The target, a bacterial carrier domain-containing protein: MKSSRGETHHGQRRSRLPTGKKHLVTLEEVRCRLRSLLHEIAGIEPDEITEDAAFDTTLVIQSVQLVELQVALEEEFETELDPVYMVELNRFGDIAEYIYRRARGEEVP

The starting binder, a nanobody: QVQLVESGGGLVQAGGSLRLSCAASGFDLSSYVTYWYRQAPGKEREWVAAIYPDGDYTEYADSVKGRFTISRDNAKNTVYLQMNSLKPEDTAVYYCYVYYYRDYWGQGTQVTVSA

Modelled complex:
């Protein structure tokens, strides 16, 4: 019975949201959102975040930042993400594609 | 009260131009990434463009690159979408969006491009 807090998704806000409920998640959008979160969480300039940028050596993402990123991405895309798998993928483009596939409901790690 | 209000939509012939505005109140747009999305009748909402705080880094969906330009006027706390070379497939309700402690969407402005 522990429903989500009404104030987070109930109040009068739902009546004021755009009429379109459907959201086409595209890989382009995922890249943009991931880049914006890397900028917000880690202070990385967006023009440094290229498709082949490595989280470990190019972007130098710390473990705590990766956890923060995971939590934010899971909230934004309403899916679960495996941080160990994200570390394995390492490159921005591969991580973005992983998020995209998860956001579409694909059964990947 | 945090609010986003879009304006500038309308009816335009193919090949024409429109400039949309997204005016914000209750917070500074200059500190957050601002996005434009659009939703055509019977279709899912899709991302169009984004502008970053500081340095004005911008990103575009492939379908609008070279035709649309996103920009910001910090003094007016307003983000713009300049839409050139409009096509019938650009017909949609256009929304601005910001994440500021939670999702904020504007009410939308209709753009209709006739053949």
């Amino acid at each position: 019975m522990k429903s989500s807090r009404g104030e987070t998704h109930h109040g009068q806000r739902r009546s004021r949201l755009p009429t379109g409920k459907k959201h086409l998640v595209t890989l382009e959008e995922v890249r943009c959102r991931l880049r914006s979160l890397l900028h917000e969480i880690a202070g990385i300039e967006p023009d440094e975040i290229t498709e082949d940028a490595a989280f470990d050596t190019t972007l130098v993402i710390q473990s705590v930042q990766l956890v923060e990123l995971q939590v934010a991405l899971e909230e934004e895309f309403e899916t679960e993400l495996d941080p160990v798998y994200m570390v394995e993928l390492n490159r921005f483009g591969d991580i973005a594609e992983y998020i995209y596939r998860r956001a579409r409901g694909e059964e990947v790690p | 009260q945090v609010q986003l209000v879009e304006s500038g939509g309308g009816l335009v012939q193919a090949g024409g131009s429109l400039r949309l505005s997204c005016a914000a109140s209750g917070f500074d747009l200059s500190s957050y990434v601002t996005y434009w999305y659009r939703q055509a009748p019977g279709k899912e909402r899709e991302w169009v463009a984004a502008i970053y705080p500081d340095g004005d880094y911008t990103e575009y969906a492939d379908s609008v690159k070279g035709r649309f330009t996103i920009s910001r006027d910090n003094a007016k706390n307003t983000v713009y979408l300049q839409m050139n070379s409009l096509k019938p497939e650009d017909t949609a309700v256009y929304y601005c969006y910001v994440y500021y402690y939670r999702d904020y969407w504007g009410q939308g402005t209709q753009v209709t491009v006739s053949a």

The site centres on a target helix carrying E28, E29, C32, R33, R35, S36, H39 and E40. Around it lie target residues P46 and D47, a helical patch from A72 to E76, and a loop including K22 to L24. The binder's framework meets that loop and the start of the central helix, while its CDR2 loop lies against target R35 and P46.

Nothing here is measured in an assay: all structures and effects on binding are a model's predictions. Numbering runs sequentially along each chain and follows no antibody scheme. Each variant is made from the best design so far, called the reference, and compared with it.

## Variant 1: position 52

The mutation is Y to F at position 52 in CDR2. The tyrosine rests against target R35, S36, H39 and P46 and hydrogen-bonds to the backbone of C32 and S36. All told, the variant is predicted to bind more strongly, and it becomes the reference. F52 gives up those bonds but packs against target C32, R35, S36 and P46, suggesting that the ring matters more than the hydroxyl.

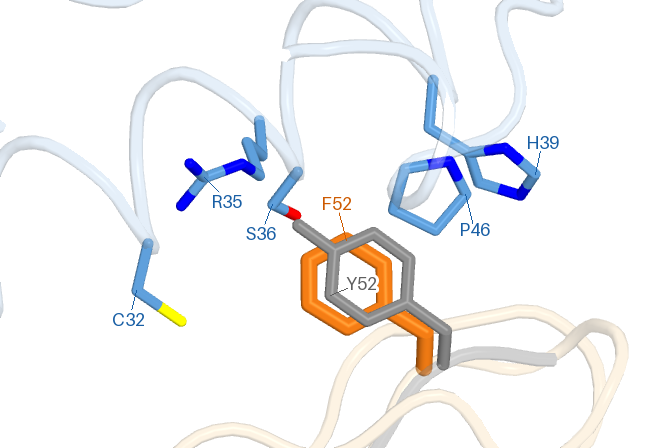
Y to F at position 52, with the old side chain gray, the new one orange, and target C32, R35, S36, H39 and P46 blue. The close-ups each come from a single predicted structure, whose polar contacts are dashed; the description keeps to bonds found in a majority of the models.

## Variant 2: positions 52 and 99

F to L at position 52 replaces that ring, while Y to D at position 99 changes a CDR3 residue with no lasting contact. If tested, this pair should come out far behind the reference. The model cannot place the binder reliably, so there are no contacts to interpret, though leucine may be a poor substitute for a flat ring.

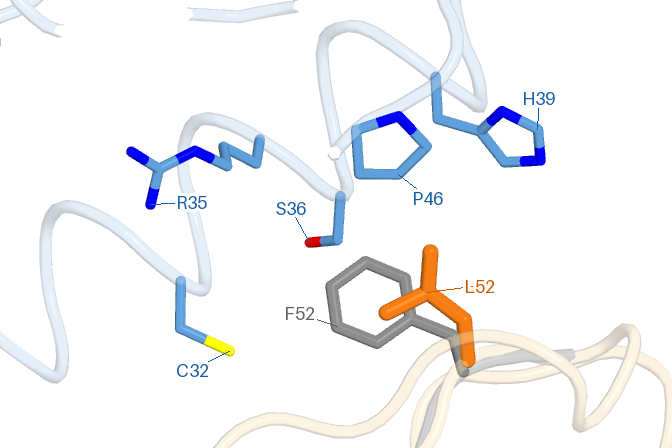
F to L at position 52, near target C32, R35, S36, H39 and P46.

## Variant 3: positions 35 and 97

Y to F at position 35 in CDR1 accompanies Y to Q at position 97 in CDR3. Both tyrosines touch target R33, and Y35 also touches C32 and hydrogen-bonds to S36. The pair leaves the predicted hold far tighter, and both mutations are kept. The binder shifts, with F35 against target C32, R33 and S36 and Q97 hydrogen-bonded to R33. An amide may suit that arginine better than a bulky ring, but the mutations' contributions cannot be separated.

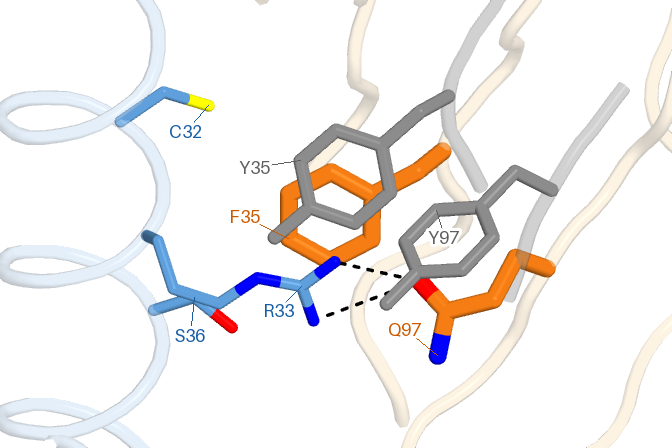
Y to F at position 35 and Y to Q at position 97, near target C32, R33 and S36.

## Variant 4: positions 99 and 103

CDR3 takes Y to R at position 99 and D to P at position 103. Y99 now touches target L37, and D103 sits near the similarly charged target E76. According to the structural model, binding decreases. R99 forms a salt bridge with target E40, but lost packing on L37 or proline's backbone restriction may outweigh it.

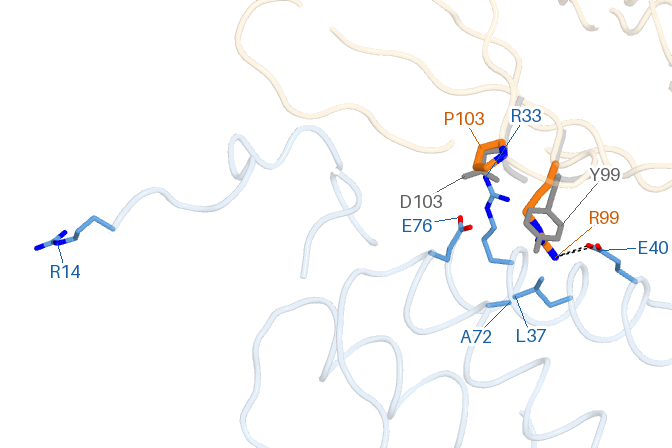
Y to R at position 99 and D to P at position 103, near target L37, E40 and E76.

## Variant 5: position 57

Y to P at position 57 replaces a CDR2 side chain lying on target P46 and D47. Overall, predicted binding is about the same, and the reference stands. Proline touches only P46, so the D47 contact appears dispensable.

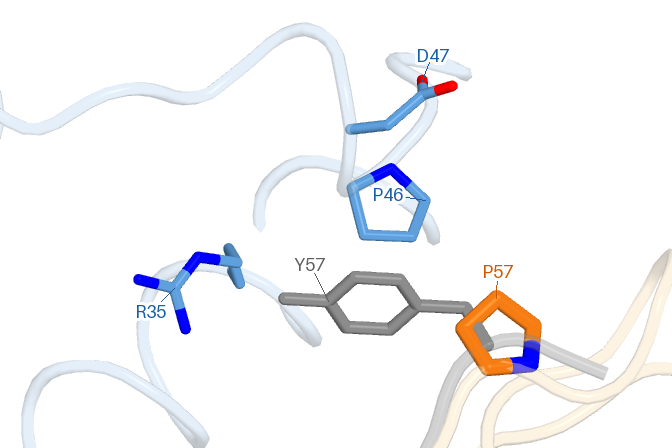
Y to P at position 57, near target R35, P46 and D47.

## Variant 6: position 59

E to I at position 59 changes a CDR2 residue that touches target C32 and forms a salt bridge with R35. In a test, it should fall far behind the reference. Isoleucine still touches C32 but cannot pair with the arginine, making the lost bridge the likely cause.

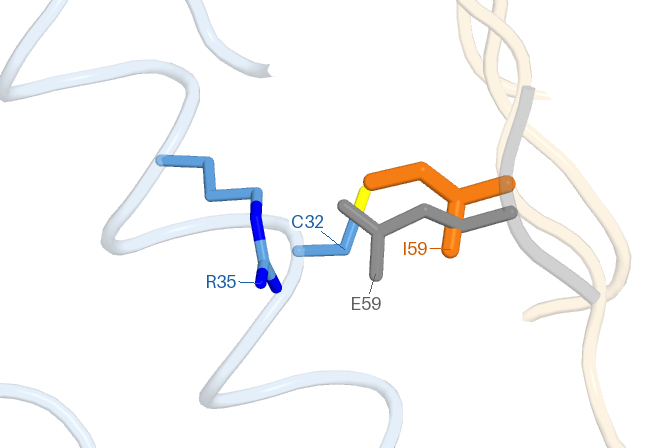
E to I at position 59, near target C32 and R35.

## Variant 7: positions 97 and 101

Q to N at position 97 shortens the amide bonded to target R33, while Y to W at position 101 enlarges a CDR3 residue without a steady partner. The modelled hold stays about as it was, and neither is kept. N97 retains the bond, and W101 reaches target M1 without evident net benefit.

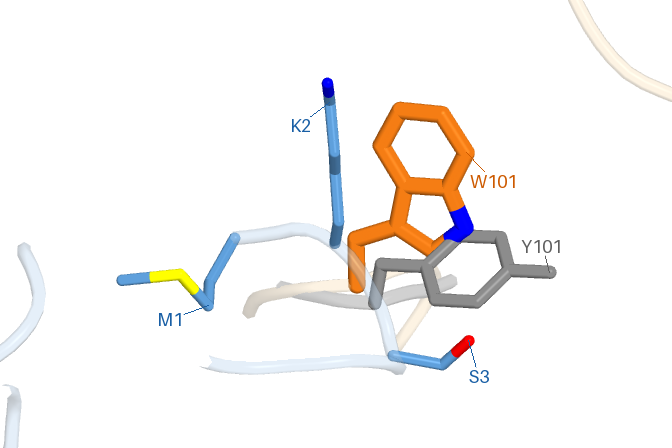
Y to W at position 101, near target M1, K2 and S3.

## Variant 8: positions 57 and 59

Y to F at position 57 alters the ring on target P46 and D47, and E to A at position 59 replaces the partner of target R35. The model predicts decreased binding. In a shifted pose, F57 adds packing against R35, while A59 only grazes target C32. The missing salt bridge is again a plausible reason.

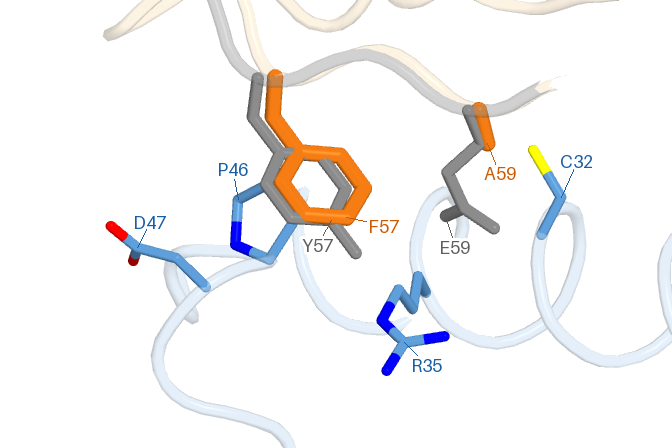
Y to F at position 57 and E to A at position 59, near target C32, R35, P46 and D47.

## Variant 9: positions 29 and 103

L to F at position 29 in CDR1 comes with D to Y at position 103. L29 has no stable contact, and D103 lies near target E76. All told, the variant is expected to bind more strongly, and both mutations carry forward.

Y103 packs against target A72, E75 and E76 and hydrogen-bonds to the A72 backbone. Binder V33 and Y37 gain hydrogen bonds to target E40 and E76, respectively. Trading charge repulsion for packing probably helps, although F29, still without steady contact, could act indirectly.

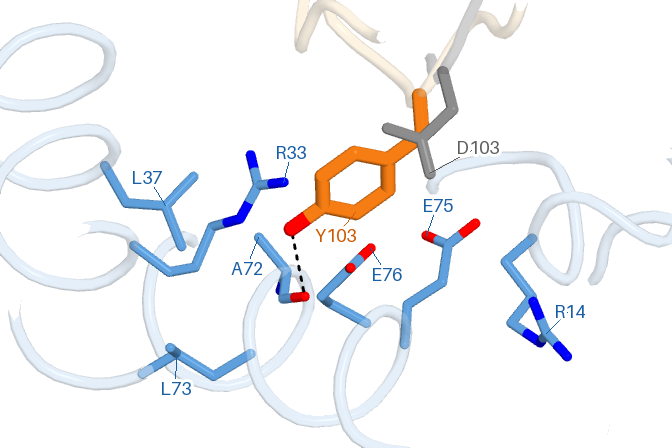
D to Y at position 103, near target R33, A72, E75 and E76.

## Variant 10: position 52

F to D at position 52 replaces the ring against target R35, S36, H39 and P46. If tested, it should trail the reference by a wide margin. No dependable pose emerges. A small charged group presumably cannot replace the ring's packing, even with R35 nearby.

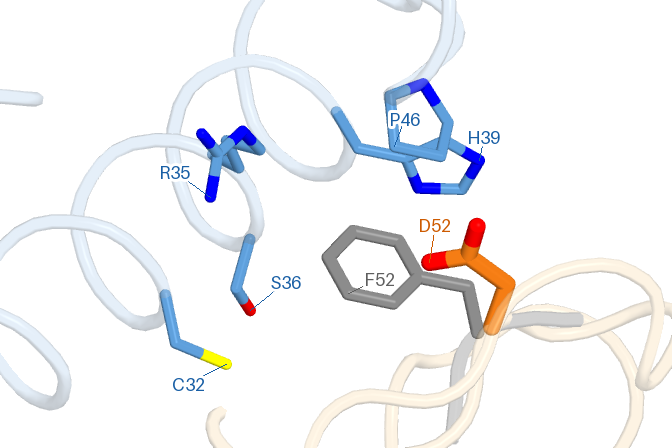
F to D at position 52, laid onto the earlier design's pose, near target R35, S36, H39 and P46.

## Variant 11: positions 31 and 103

S to N at position 31 changes a CDR1 residue without steady contact, and Y to F at position 103 alters the residue bonded to target A72. The predicted hold is essentially unchanged, so the reference stays. N31 brushes target H39 and E40. F103 loses the hydrogen bond but keeps the packing and adds target R33, suggesting the hydroxyl is optional.

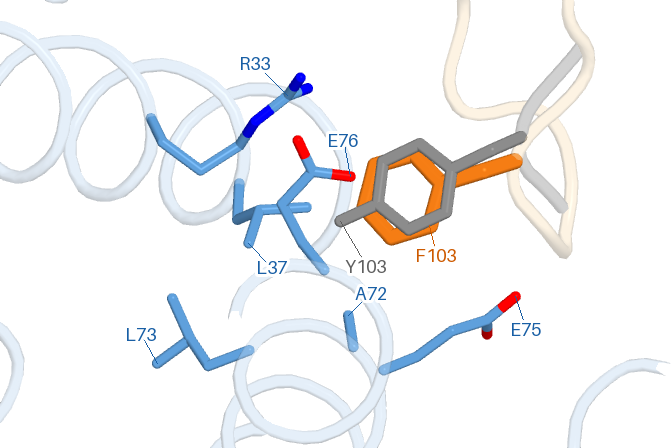
Y to F at position 103, near target R33, A72, E75 and E76.

## Variant 12: positions 59 and 103

E to A at position 59 and Y to R at position 103 change the partner of target R35 and the ring on A72, E75 and E76. According to the model, binding decreases sharply. R103 forms a salt bridge with E76, but the binder shifts and its V33 loses target E40. Giving up both the R35 bridge and the ring probably costs more than the new bridge returns.

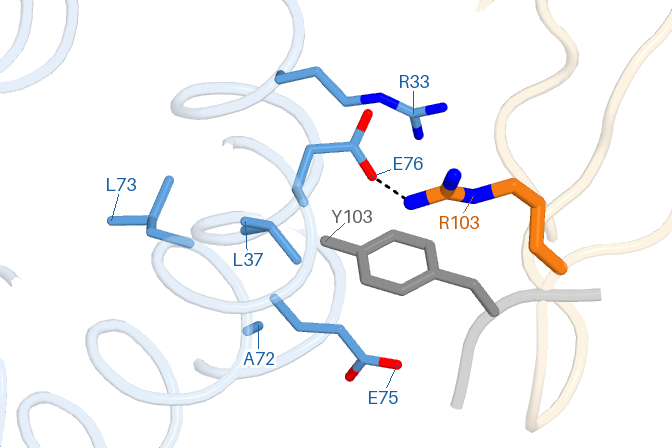
Y to R at position 103, near target A72, E75 and E76.

## Variant 13: position 33

V to S at position 33 changes a CDR1 residue that touches target S36 and E40 and bonds to E40 through its own backbone. On balance, predicted binding is no different, and valine stays. Serine keeps the backbone bond and adds hydrogen bonds to both residues, which may offset the lost packing.

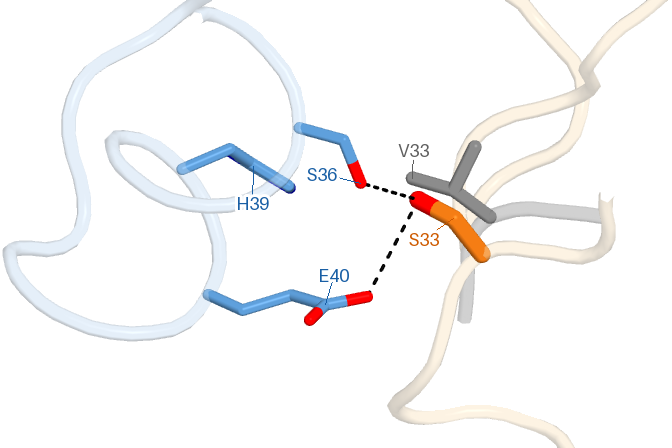
V to S at position 33, near target S36, H39 and E40.

## Variant 14: positions 59 and 103

E to S at position 59 and Y to E at position 103 again change the residues facing target R35 and the A72 patch. If tested, the pair should come out behind the reference. S59 scarcely reaches target C32, and E103 places negative charge beside target E76. Both probably hurt, though a new hydrogen bond from binder Y57 to R35 may soften the loss.

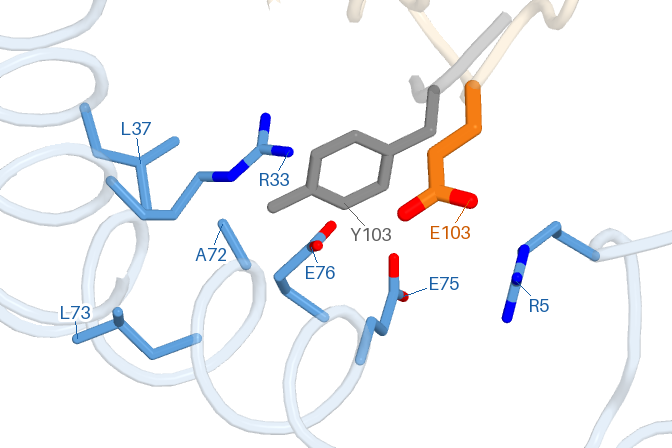
Y to E at position 103, near target A72, E75 and E76.

## Variant 15: positions 33 and 54

V to I at position 33 enlarges the side chain on target S36 and E40, while D to N at position 54 changes a CDR2 residue now without steady contact. Together they leave the modelled hold looser. I33 keeps valine's contacts and adds target H39, and N54 stays unengaged, so the contacts do not explain the decline.

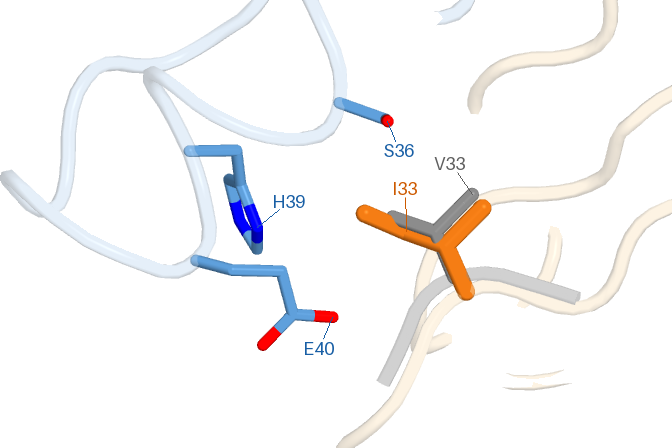
V to I at position 33, near target S36, H39 and E40.

## Variant 16: positions 52 and 57

F to L at position 52 and Y to F at position 57 alter the rings that meet target P46. The model predicts much weaker binding and finds no reliable pose. Leucine is the likelier cause, since it also appears in variant 2 and position 57 tolerates even proline.

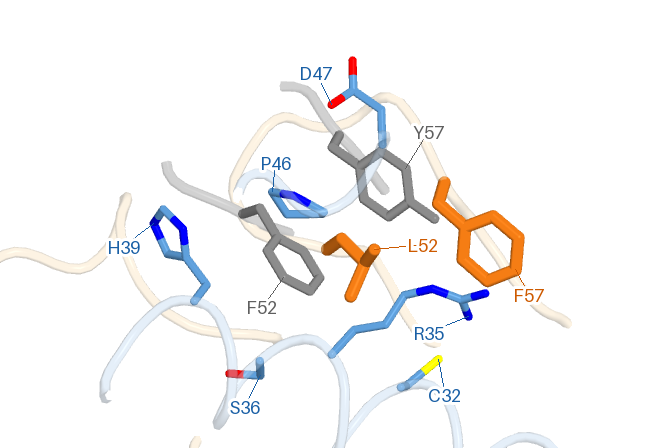
F to L at position 52 and Y to F at position 57, near target R35, S36, H39, P46 and D47.

## Variant 17: positions 57 and 103

Y to V at position 57 replaces the ring on target P46 and D47, and Y to G at position 103 removes the one on the A72 patch. All told, the variant is predicted to bind more weakly. V57 retains only P46, like the tolerated proline, while G103 just skims target S15 and E75. That points to lost packing at position 103.

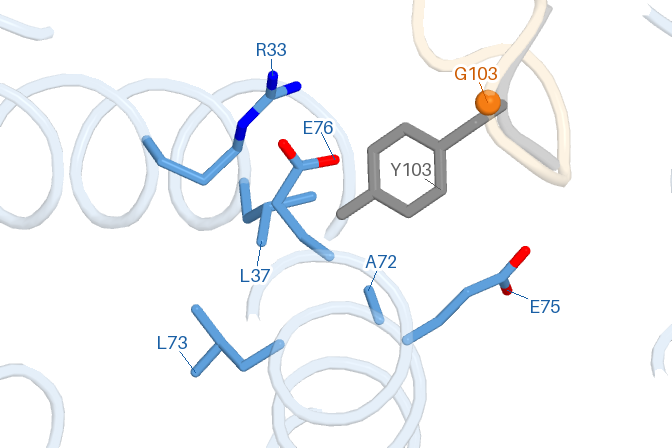
Y to G at position 103, near target A72, E75 and E76.

## What this target wants

The best design is variant 9: QVQLVESGGGLVQAGGSLRLSCAASGFDFSSYVTFWYRQAPGKEREWVAAIFPDGDYTEYADSVKGRFTISRDNAKNTVYLQMNSLKPEDTAVYYCQVYYYRYYWGQGTQVTVSA

It carries L to F at position 29, Y to F at positions 35 and 52, Y to Q at position 97 and D to Y at position 103. It is predicted to bind far more strongly than the start, with a confidently modelled interface.

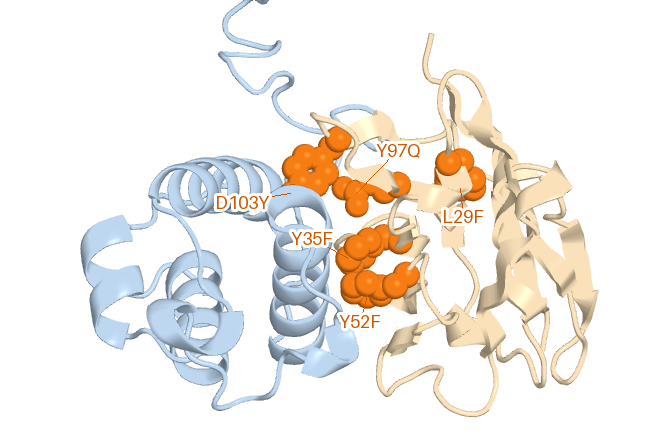
The final complex, with the target pale blue, the binder pale orange and side chains that differ from the start as orange spheres.

The predictions favor an aromatic ring at binder position 52, preferably phenylalanine, and glutamate at 59 to pair with target R35. They also favor tyrosine or phenylalanine at 103, against target A72, E75 and E76. Around target R33, they prefer F35 together with an amide at 97. Binder framework residues Y37, E44, R45 and W47 supply further contacts, although no variant probes them.

Binder position 57 looks permissive, and 33 accepts valine or serine. The predictions argue against leucine or aspartate at 52, removing the charge at 59, and a charged residue or glycine at 103, though the evidence on leucine and on position 103 comes from paired mutations.